Client: The target is an OmpH family outer membrane protein from Flavobacteriaceae: MKITALLLFLTLTFSHAQQYPPVTDGSKAIEAKADSISDAYDRELAMTAKQKALFKLKVEDYLIRRQKVESMYDGREELTALVELQAQETLDMNDILTRIQMQVYKKIKPEIQPLKIVKQK

The starting nanobody, numbered sequentially along its chain, is: QVQLVESGGGLVQAGGSLRLSCAASGFISSSSIMRWYRQAPGKEREWVAAIITASGSTYYADSVKGRFTISRDNAKNTVYLQMNSLKPEDTAVYYCNVKQRGPGGEEINYWGQGTQVTVSA

Modelled complex:
């Protein structure tokens, strides 16, 4: 059993609120978010293991694309680009999900992946 | 409150290089995006490059890709823009920006004062 250097990584202090944590491997954060999103959908879609693996990879791809949009745009322009990305992601899921699963997917997507980055108030 | 101070601008011949720095003070969220913009006389301000604080992922405008490199000092809260193979059309005031979420999820942008870059033919 391999003992990882996880303890060394955990010794990085989240000291006093002046700076956020040091830069970390962003692919882990995307994977974790994709796992969380995929699990939320799976509770309603009952995906096979193969479907869920492909679904997660697709979610990861679109999370990266979203990050580029967020880097490039602000406000209304950002919202417009994010709406387009959501539509593209939905179309791509046709290659992974059955027709019945897709009907449920589209229905629950606003709850699981809302567009919350722009506040109207 | 975040404050940003750019430095490193100047006059350089076409084909030359400059390195811009942006020193950030105050609280920088791990979810923040640190960016460079530029504004040439008579033109709208345009996005140039971004680095994601948590992941270190980078994104570039097509006009600068392959010539400019954004980076962050892991030990400091400082962002750099390495500008190589400079062209006269790169002449502009360069601005540092931090985009992050406030406590209510609102988008907050902080801007520096800008630093002039002039590229002579």
């Amino acid at each position: 059993m391999k003992i990882t250097a996880l303890l060394l990584f955990l010794t990085l202090t989240f000291s006093h609120a002046q700076q956020y944590p040091p830069v970390t491997d962003g692919s882990k954060a995307i994977e974790a978010k994709a796992d969380s999103i995929s699990d939320a959908y799976d509770r309603e879609l009952a995906m096979t293991a193969k479907q869920k693996a492909l679904f997660k990879l697709k979610v990861e791809d679109y999370l990266i694309r979203r990050q580029k949009v967020e880097s490039m745009y602000d406000g209304r322009e950002e919202l417009t680009a994010l709406v387009e990305l959501q539509a593209q992601e939905t179309l791509d899921m046709n290659d992974i999900l059955t027709r019945i699963q897709m009907q449920v997917y589209k229905k629950i997507k606003p709850e699981i992946q809302p567009l919350k980055i722009v506040k109207q108030k | 409150q975040v404050q940003l101070v750019e430095s490193g601008g100047g006059l350089v011949q076409a084909g030359g290089s400059l390195r811009l720095s942006c020193a950030a003070s105050g609280f920088i969220s791990s979810s923040s995006i640190m960016r460079w913009y530029r504004q040439a006389p008579g033109k709208e301000r345009e996005w140039v490059a971004a680095i994601i604080t948590a992941s270190g992922s980078t994104y570039y405008a097509d006009s600068v890709k392959g010539r400019f490199t954004i980076s962050r000092d892991n030990a400091k809260n400082t962002v750099y823009l390495q500008m190589n193979s400079l062209k006269p059309e790169d002449t502009a005031v360069y601005y540092c920006n931090v985009k992050q979420r406030g406590p209510g999820g609102e988008e907050i942008n902080y801007w520096g004062q800008g630093t002039q870059v002039t590229v002579s033919a």

Consultant: The structures and binding effects I describe are computed, so however plausible, they remain predictions.

Client: What does S29M/A54S do to the nanobody?

Consultant: S29 in CDR1 has no lasting target contact, while the backbone of A54 in CDR2 hydrogen-bonds to target T24. The mutant is predicted to bind far worse, with no reliable pose. Serine could keep a backbone bond, so the contacts don't explain this. The starting design remains our template, the best so far.

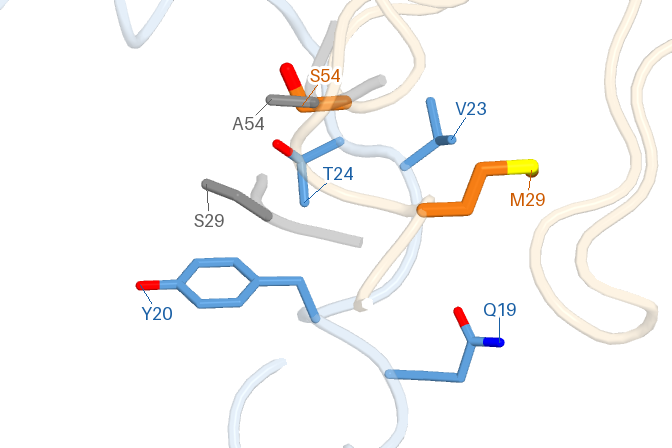
S29M/A54S near target Q19, Y20, V23 and T24, with old side chains gray, new ones orange and target residues blue. Here and below, any dashes link polar atoms that lie close in one sampled model; the text follows the consensus of the predictions, so the two can differ.

Client: How about S55G/E106K?

Consultant: S55 in CDR2 grazes target V23, T24, G26 and Q67; E106 in CDR3 makes no steady contact. Predicted binding is about the same, so the template stays. The pose shifts, and the G55 backbone hydrogen-bonds to target T24 and G26, without evident benefit. K106 engages nothing.

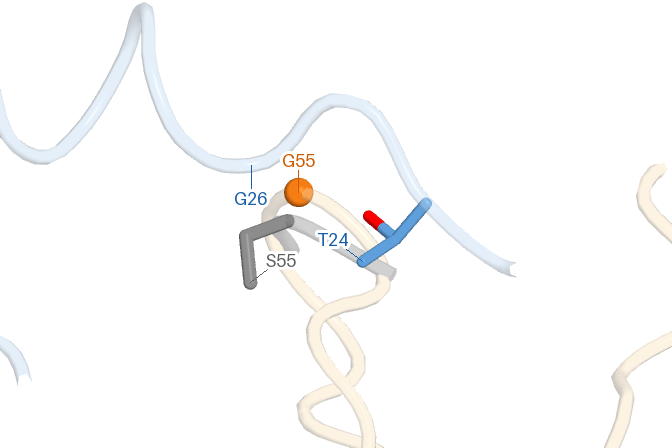
S55G with target T24 and G26.

Client: And R35T/N109D?

Consultant: R35 in CDR1 forms a salt bridge with target D74 and a hydrogen bond to the target's S71 backbone. N109 in CDR3 only brushes that aspartate. This pair is predicted to bind far worse and yields no dependable pose. Threonine is short and neutral, and D109 could repel target D74, so either may contribute.

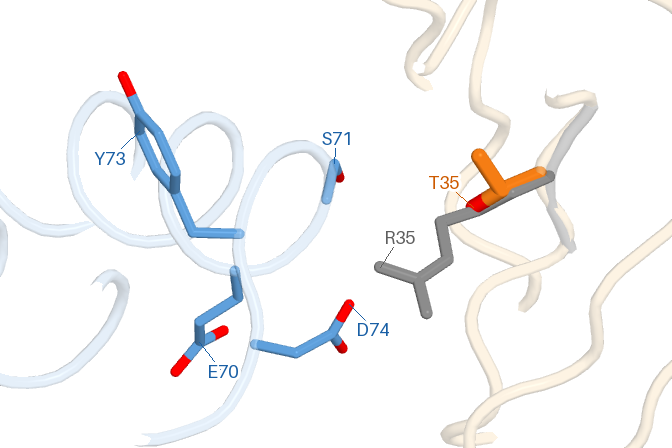
R35T beside target E70, S71, Y73 and D74.

Client: What happens with R101Y/G105S?

Consultant: Both CDR3 residues lightly touch target I117, and G105 also target K119. Binding is predicted to be essentially unchanged, and neither mutation is kept. Y101 skims target E78 and S105 target I117, suggesting this stretch contributes little.

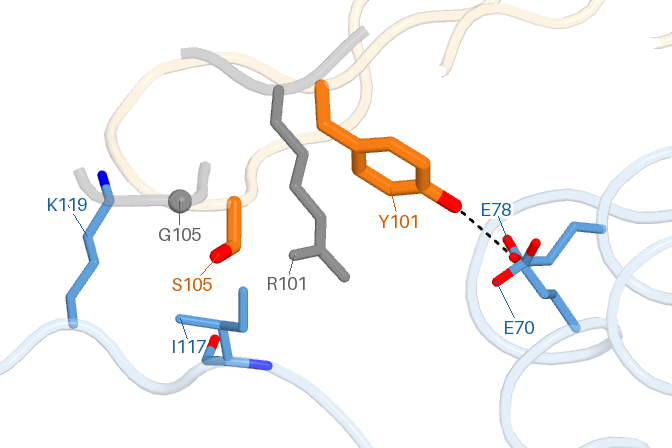
R101Y/G105S with target E70, E78, I117 and K119.

Client: What about S29Y/R101P?

Consultant: S29 has no regular partner, and R101 just grazes target I117. The mutant is predicted to bind far worse, and no trustworthy pose emerges. Proline may distort CDR3, or position 29 may dislike bulk, which would also fit S29M.

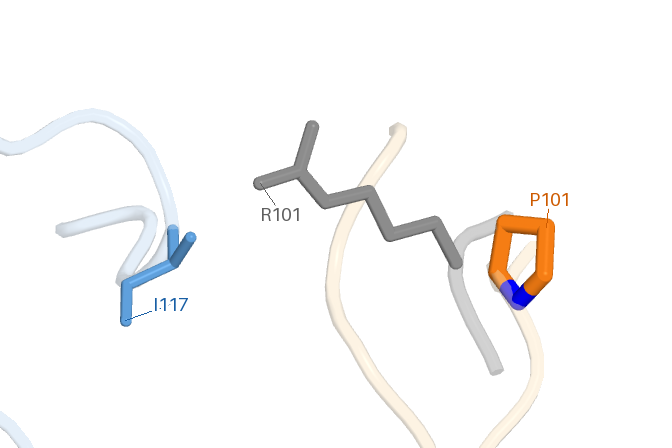
R101P near target I117.

Client: How does G104Q/G105L fare?

Consultant: These CDR3 glycines brush target K119, and G105 also target I117. Predicted binding stays about level, leaving the template as it is. Neither new side chain finds a steady partner, so the loop tip probably has room to spare.

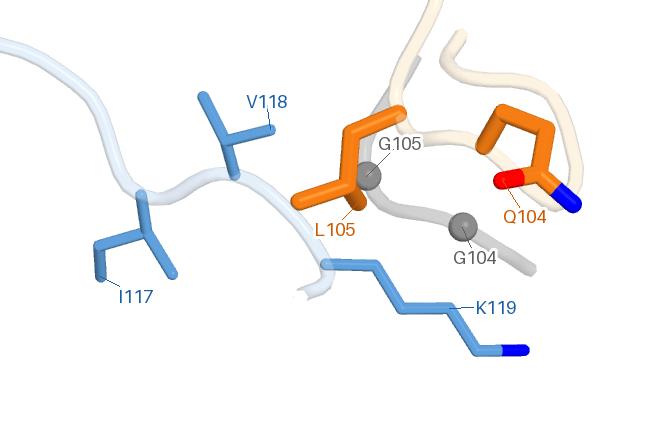
G104Q/G105L with target I117, V118 and K119.

Client: And S55D/R101D?

Consultant: S55 has its faint contacts around target T24, G26 and Q67, and R101 with target I117. This mutant is predicted to bind better and becomes the template. D55 packs against target G26 and A29 and hydrogen-bonds to target Q67, which gains another bond from nanobody S57. Aspartate is a good acceptor for a glutamine amide, making it the likelier contributor, though D101, with no steady contact, could act indirectly.

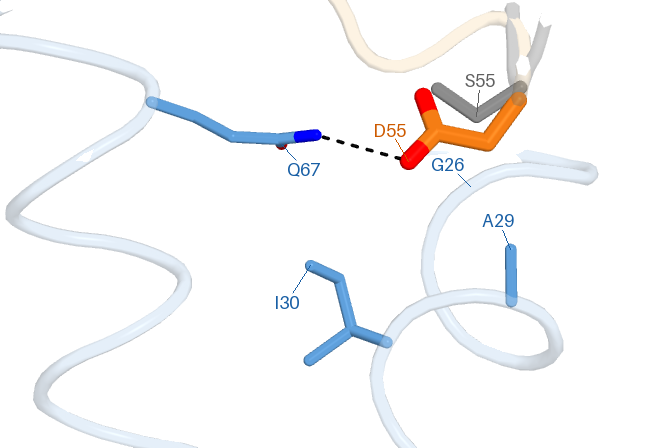
S55D with target G26, A29, I30 and Q67.

Client: What does I52E/K99H do?

Consultant: I52 in CDR2 lightly touches target Q67 and S71. K99 in CDR3 forms salt bridges with target D74 and E78 and hydrogen-bonds to the backbone of target E70 and Y73. The pair is predicted to bind far worse, without a credible pose. Histidine is shorter and mostly neutral, and glutamate adds negative charge near an acidic surface; both could hurt.

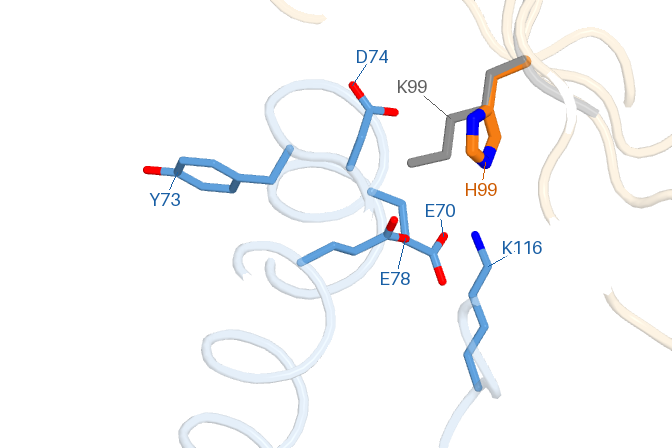
K99H among target E70, Y73, D74, E78 and K116.

Client: How about I33V/A50K?

Consultant: I33 in CDR1 rests against target E70 and S71, and A50 in CDR2 against that same serine. Here the nanobody is predicted to bind far worse, and its placement is uncertain. Lysine may not fit where alanine sits against the helix, while valine may give up some packing.

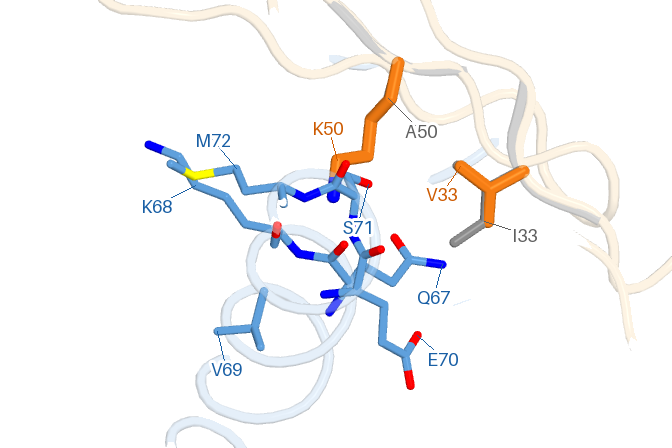
I33V/A50K along target residues Q67 to M72.

Client: And R35N/G105D?

Consultant: R35 bridges to target D74 and both packs against and hydrogen-bonds to target S71; G105 grazes target K119. The mutant is predicted to bind far worse, with no convincing pose. Position 105 tolerated serine and leucine, so I suspect the lost arginine, although the added acid may matter too.

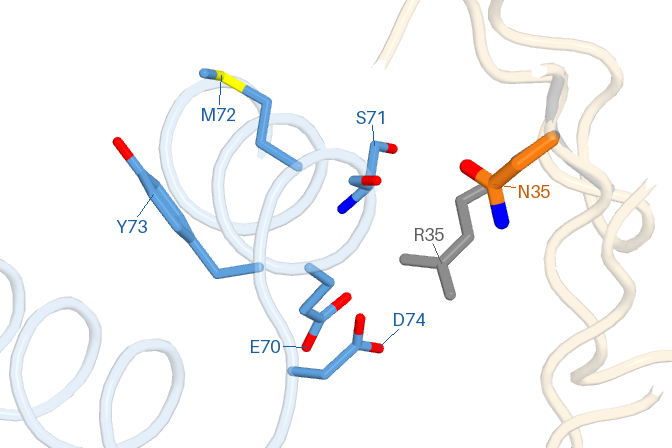
R35N with target residues E70 to D74.

Client: What happens with D55T/K99Y?

Consultant: D55 lies against target G26 and A29 and bonds to target Q67, while K99 pairs with target D74 and E78. This combination is predicted to bind far worse and has no reliable pose. Tyrosine cannot form lysine's salt bridges, a plausible cause, but threonine's share is unknown.

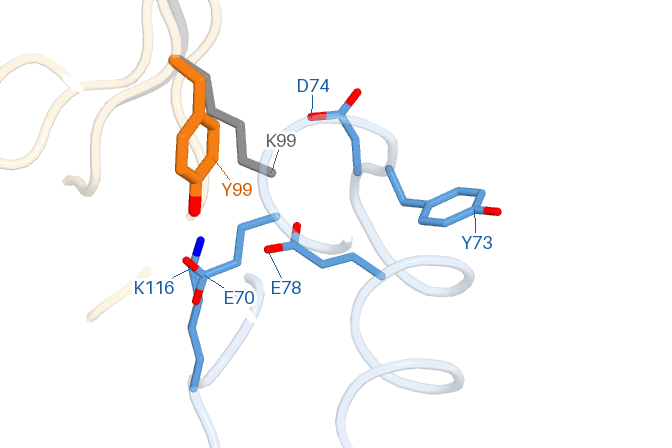
K99Y with target E70, Y73, D74, E78 and K116.

Client: What about I52F/Y59H?

Consultant: I52 skims target Q67 and S71. Y59, also in CDR2, hydrogen-bonds to target Q67 and packs against it and target K68. The mutant is predicted to bind better, so both mutations join the template. F52 now packs against target Q67 and H59 preserves tyrosine's contacts, although nanobody I33 loses its packing with target S71. The broad phenyl ring may cover the helix more fully, but the two effects aren't separated.

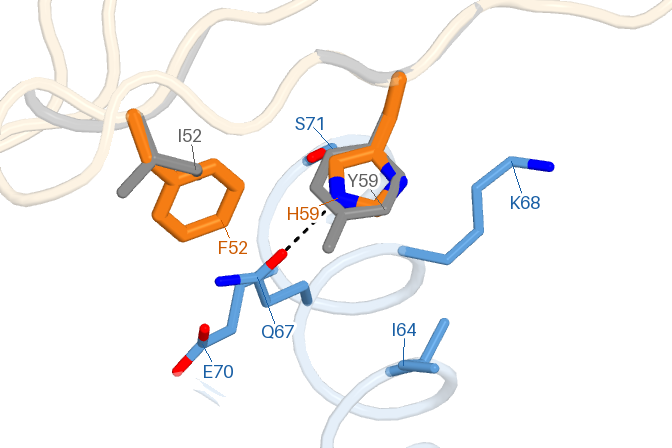
I52F/Y59H with target I64, Q67, K68, E70 and S71.

Client: How does D55T/K99R fare?

Consultant: D55 now contacts target T24 through its backbone, as well as target A29 and Q67. K99 holds its two salt bridges and two bonds to the target backbone. The pair is predicted to bind far worse. T55 loses only the bond to target T24. R99 keeps both salt bridges, but loses the bond to target E70 and approaches the positive target K116. Nanobody R35 and F52 gain contacts with target E70, evidently without compensating. Positive charge alone may not suffice at 99, though D55T could also be responsible.

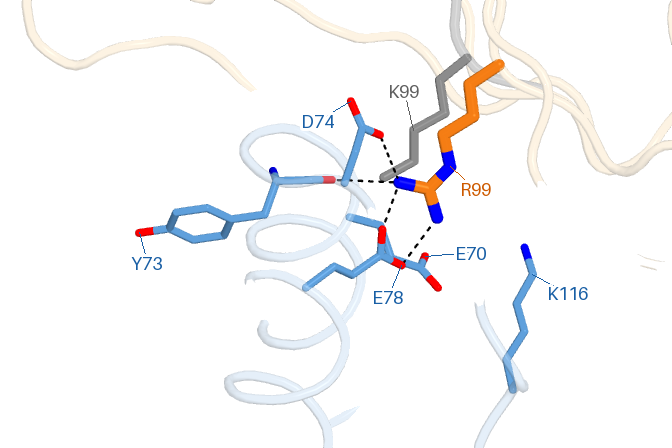
K99R with target E70, Y73, D74, E78 and K116.

Client: And I33F/R35K?

Consultant: I33 leans on target E70, and R35 engages target S71 and D74. This one is predicted to bind far worse, with no dependable pose. Lysine retains the charge but may not span both partners as arginine's guanidinium does, and phenylalanine may crowd the helix.

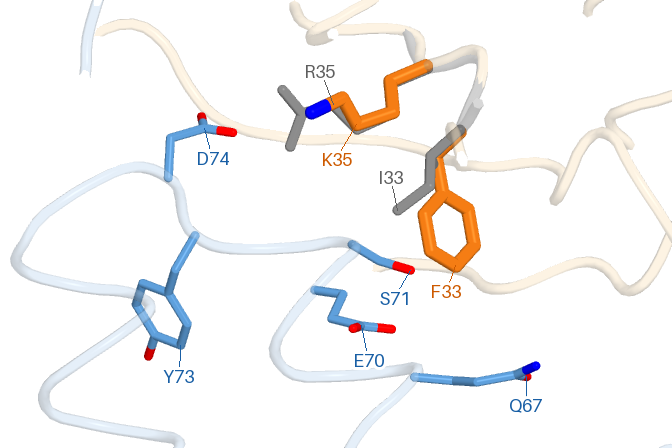
I33F/R35K with target Q67, E70, S71, Y73 and D74.

Client: What does T53S/A54S do?

Consultant: Neither CDR2 residue has a steady target contact in the template. The mutant is predicted to bind better and takes over as the template. The serines find no steady partners either, but neighboring F52 gains packing with target E70, perhaps through a subtle loop adjustment. Since A54S is accommodated here, S29M looks the likelier problem in the first mutant, though the background differs.

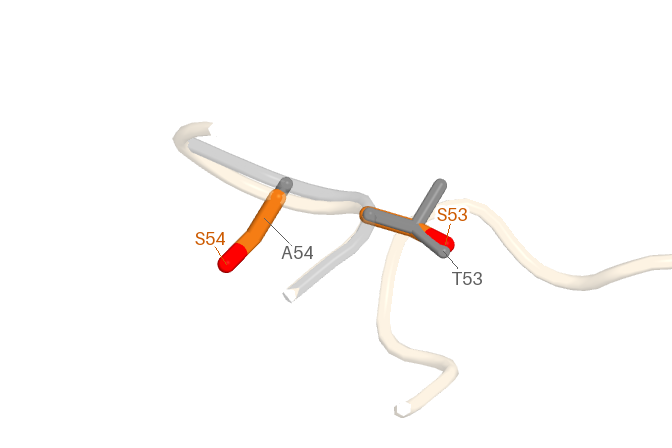
T53S/A54S, with no target residue close enough to be drawn.

Client: How about S31T/R35L?

Consultant: S31 in CDR1 has no lasting contact, while R35 still engages target S71 and D74. The nanobody is predicted to bind worse, so the template stands. It adopts a different pose, with L35 against target L57 and T31 unengaged. Losing arginine's polar contacts probably disfavors the original site.

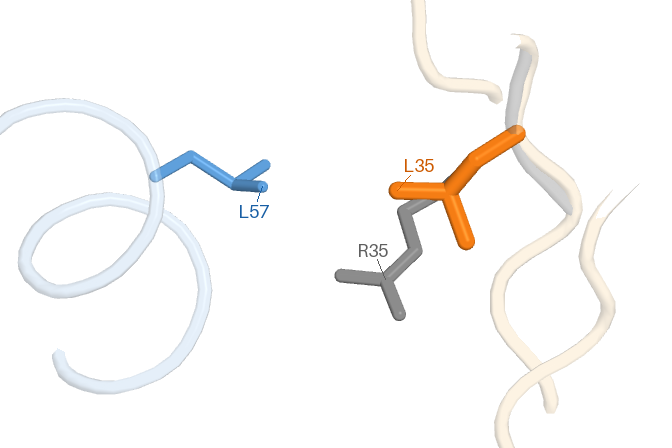
R35L with target L57.

Client: And S31T/D55I?

Consultant: S31 has no steady partner; D55 packs against target A29 and hydrogen-bonds to target Q67. This mutant is predicted to bind worse and is set aside. The pose shifts, and I55 keeps the packing but its nonpolar side chain cannot make the bond. That may explain the decline, although T31, still without contacts, appears in both of these mutants and could contribute.

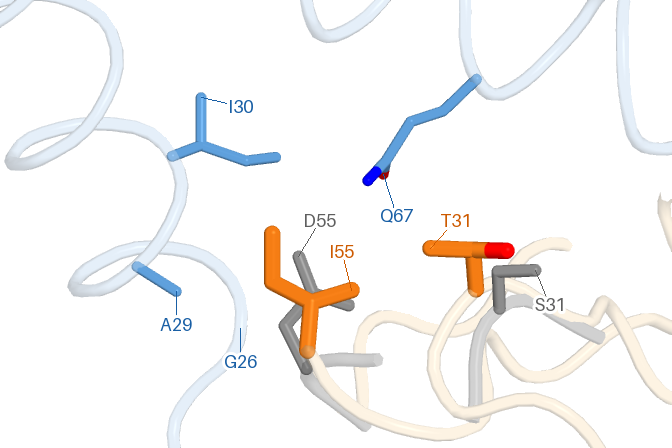
S31T/D55I with target G26, A29, I30 and Q67.

Client: Which design is best overall?

Consultant: The template carrying I52F/T53S/A54S/S55D/Y59H/R101D. It has a confidently modelled interface and is predicted to bind far better than the start. Its sequence is: QVQLVESGGGLVQAGGSLRLSCAASGFISSSSIMRWYRQAPGKEREWVAAIFSSDGSTHYADSVKGRFTISRDNAKNTVYLQMNSLKPEDTAVYYCNVKQDGPGGEEINYWGQGTQVTVSA

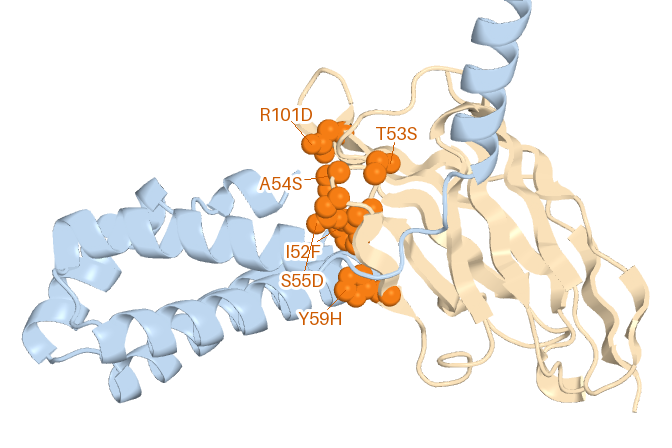
The final complex, with the target pale blue, the nanobody pale orange and the mutated side chains as orange spheres.

Client: What does this target want from a binder?

Consultant: The predictions favor a binder that covers the target's helix around Q67 to M72 and meets the adjacent acids, D74 and E78, with well-placed positive charges. In this nanobody those are R35 and K99, which also hydrogen-bond to the target backbone. Every mutant replacing either is predicted to bind worse, even with the charge conserved, though each carries a second mutation.

Along the helix, the models favor packing from nanobody I33, framework W47, a small A50 and an aromatic F52, with hydrogen-bonding side chains at D55, S57 and H59 surrounding target Q67. Serines suit nanobody positions 53 and 54, while 101, 104, 105 and 106 tolerate some variation. The predictions argue against disturbing R35 or K99 and, more tentatively, against bulk at 29, 33 or 50, an acid at 52, threonine or isoleucine at 55, and proline at 101.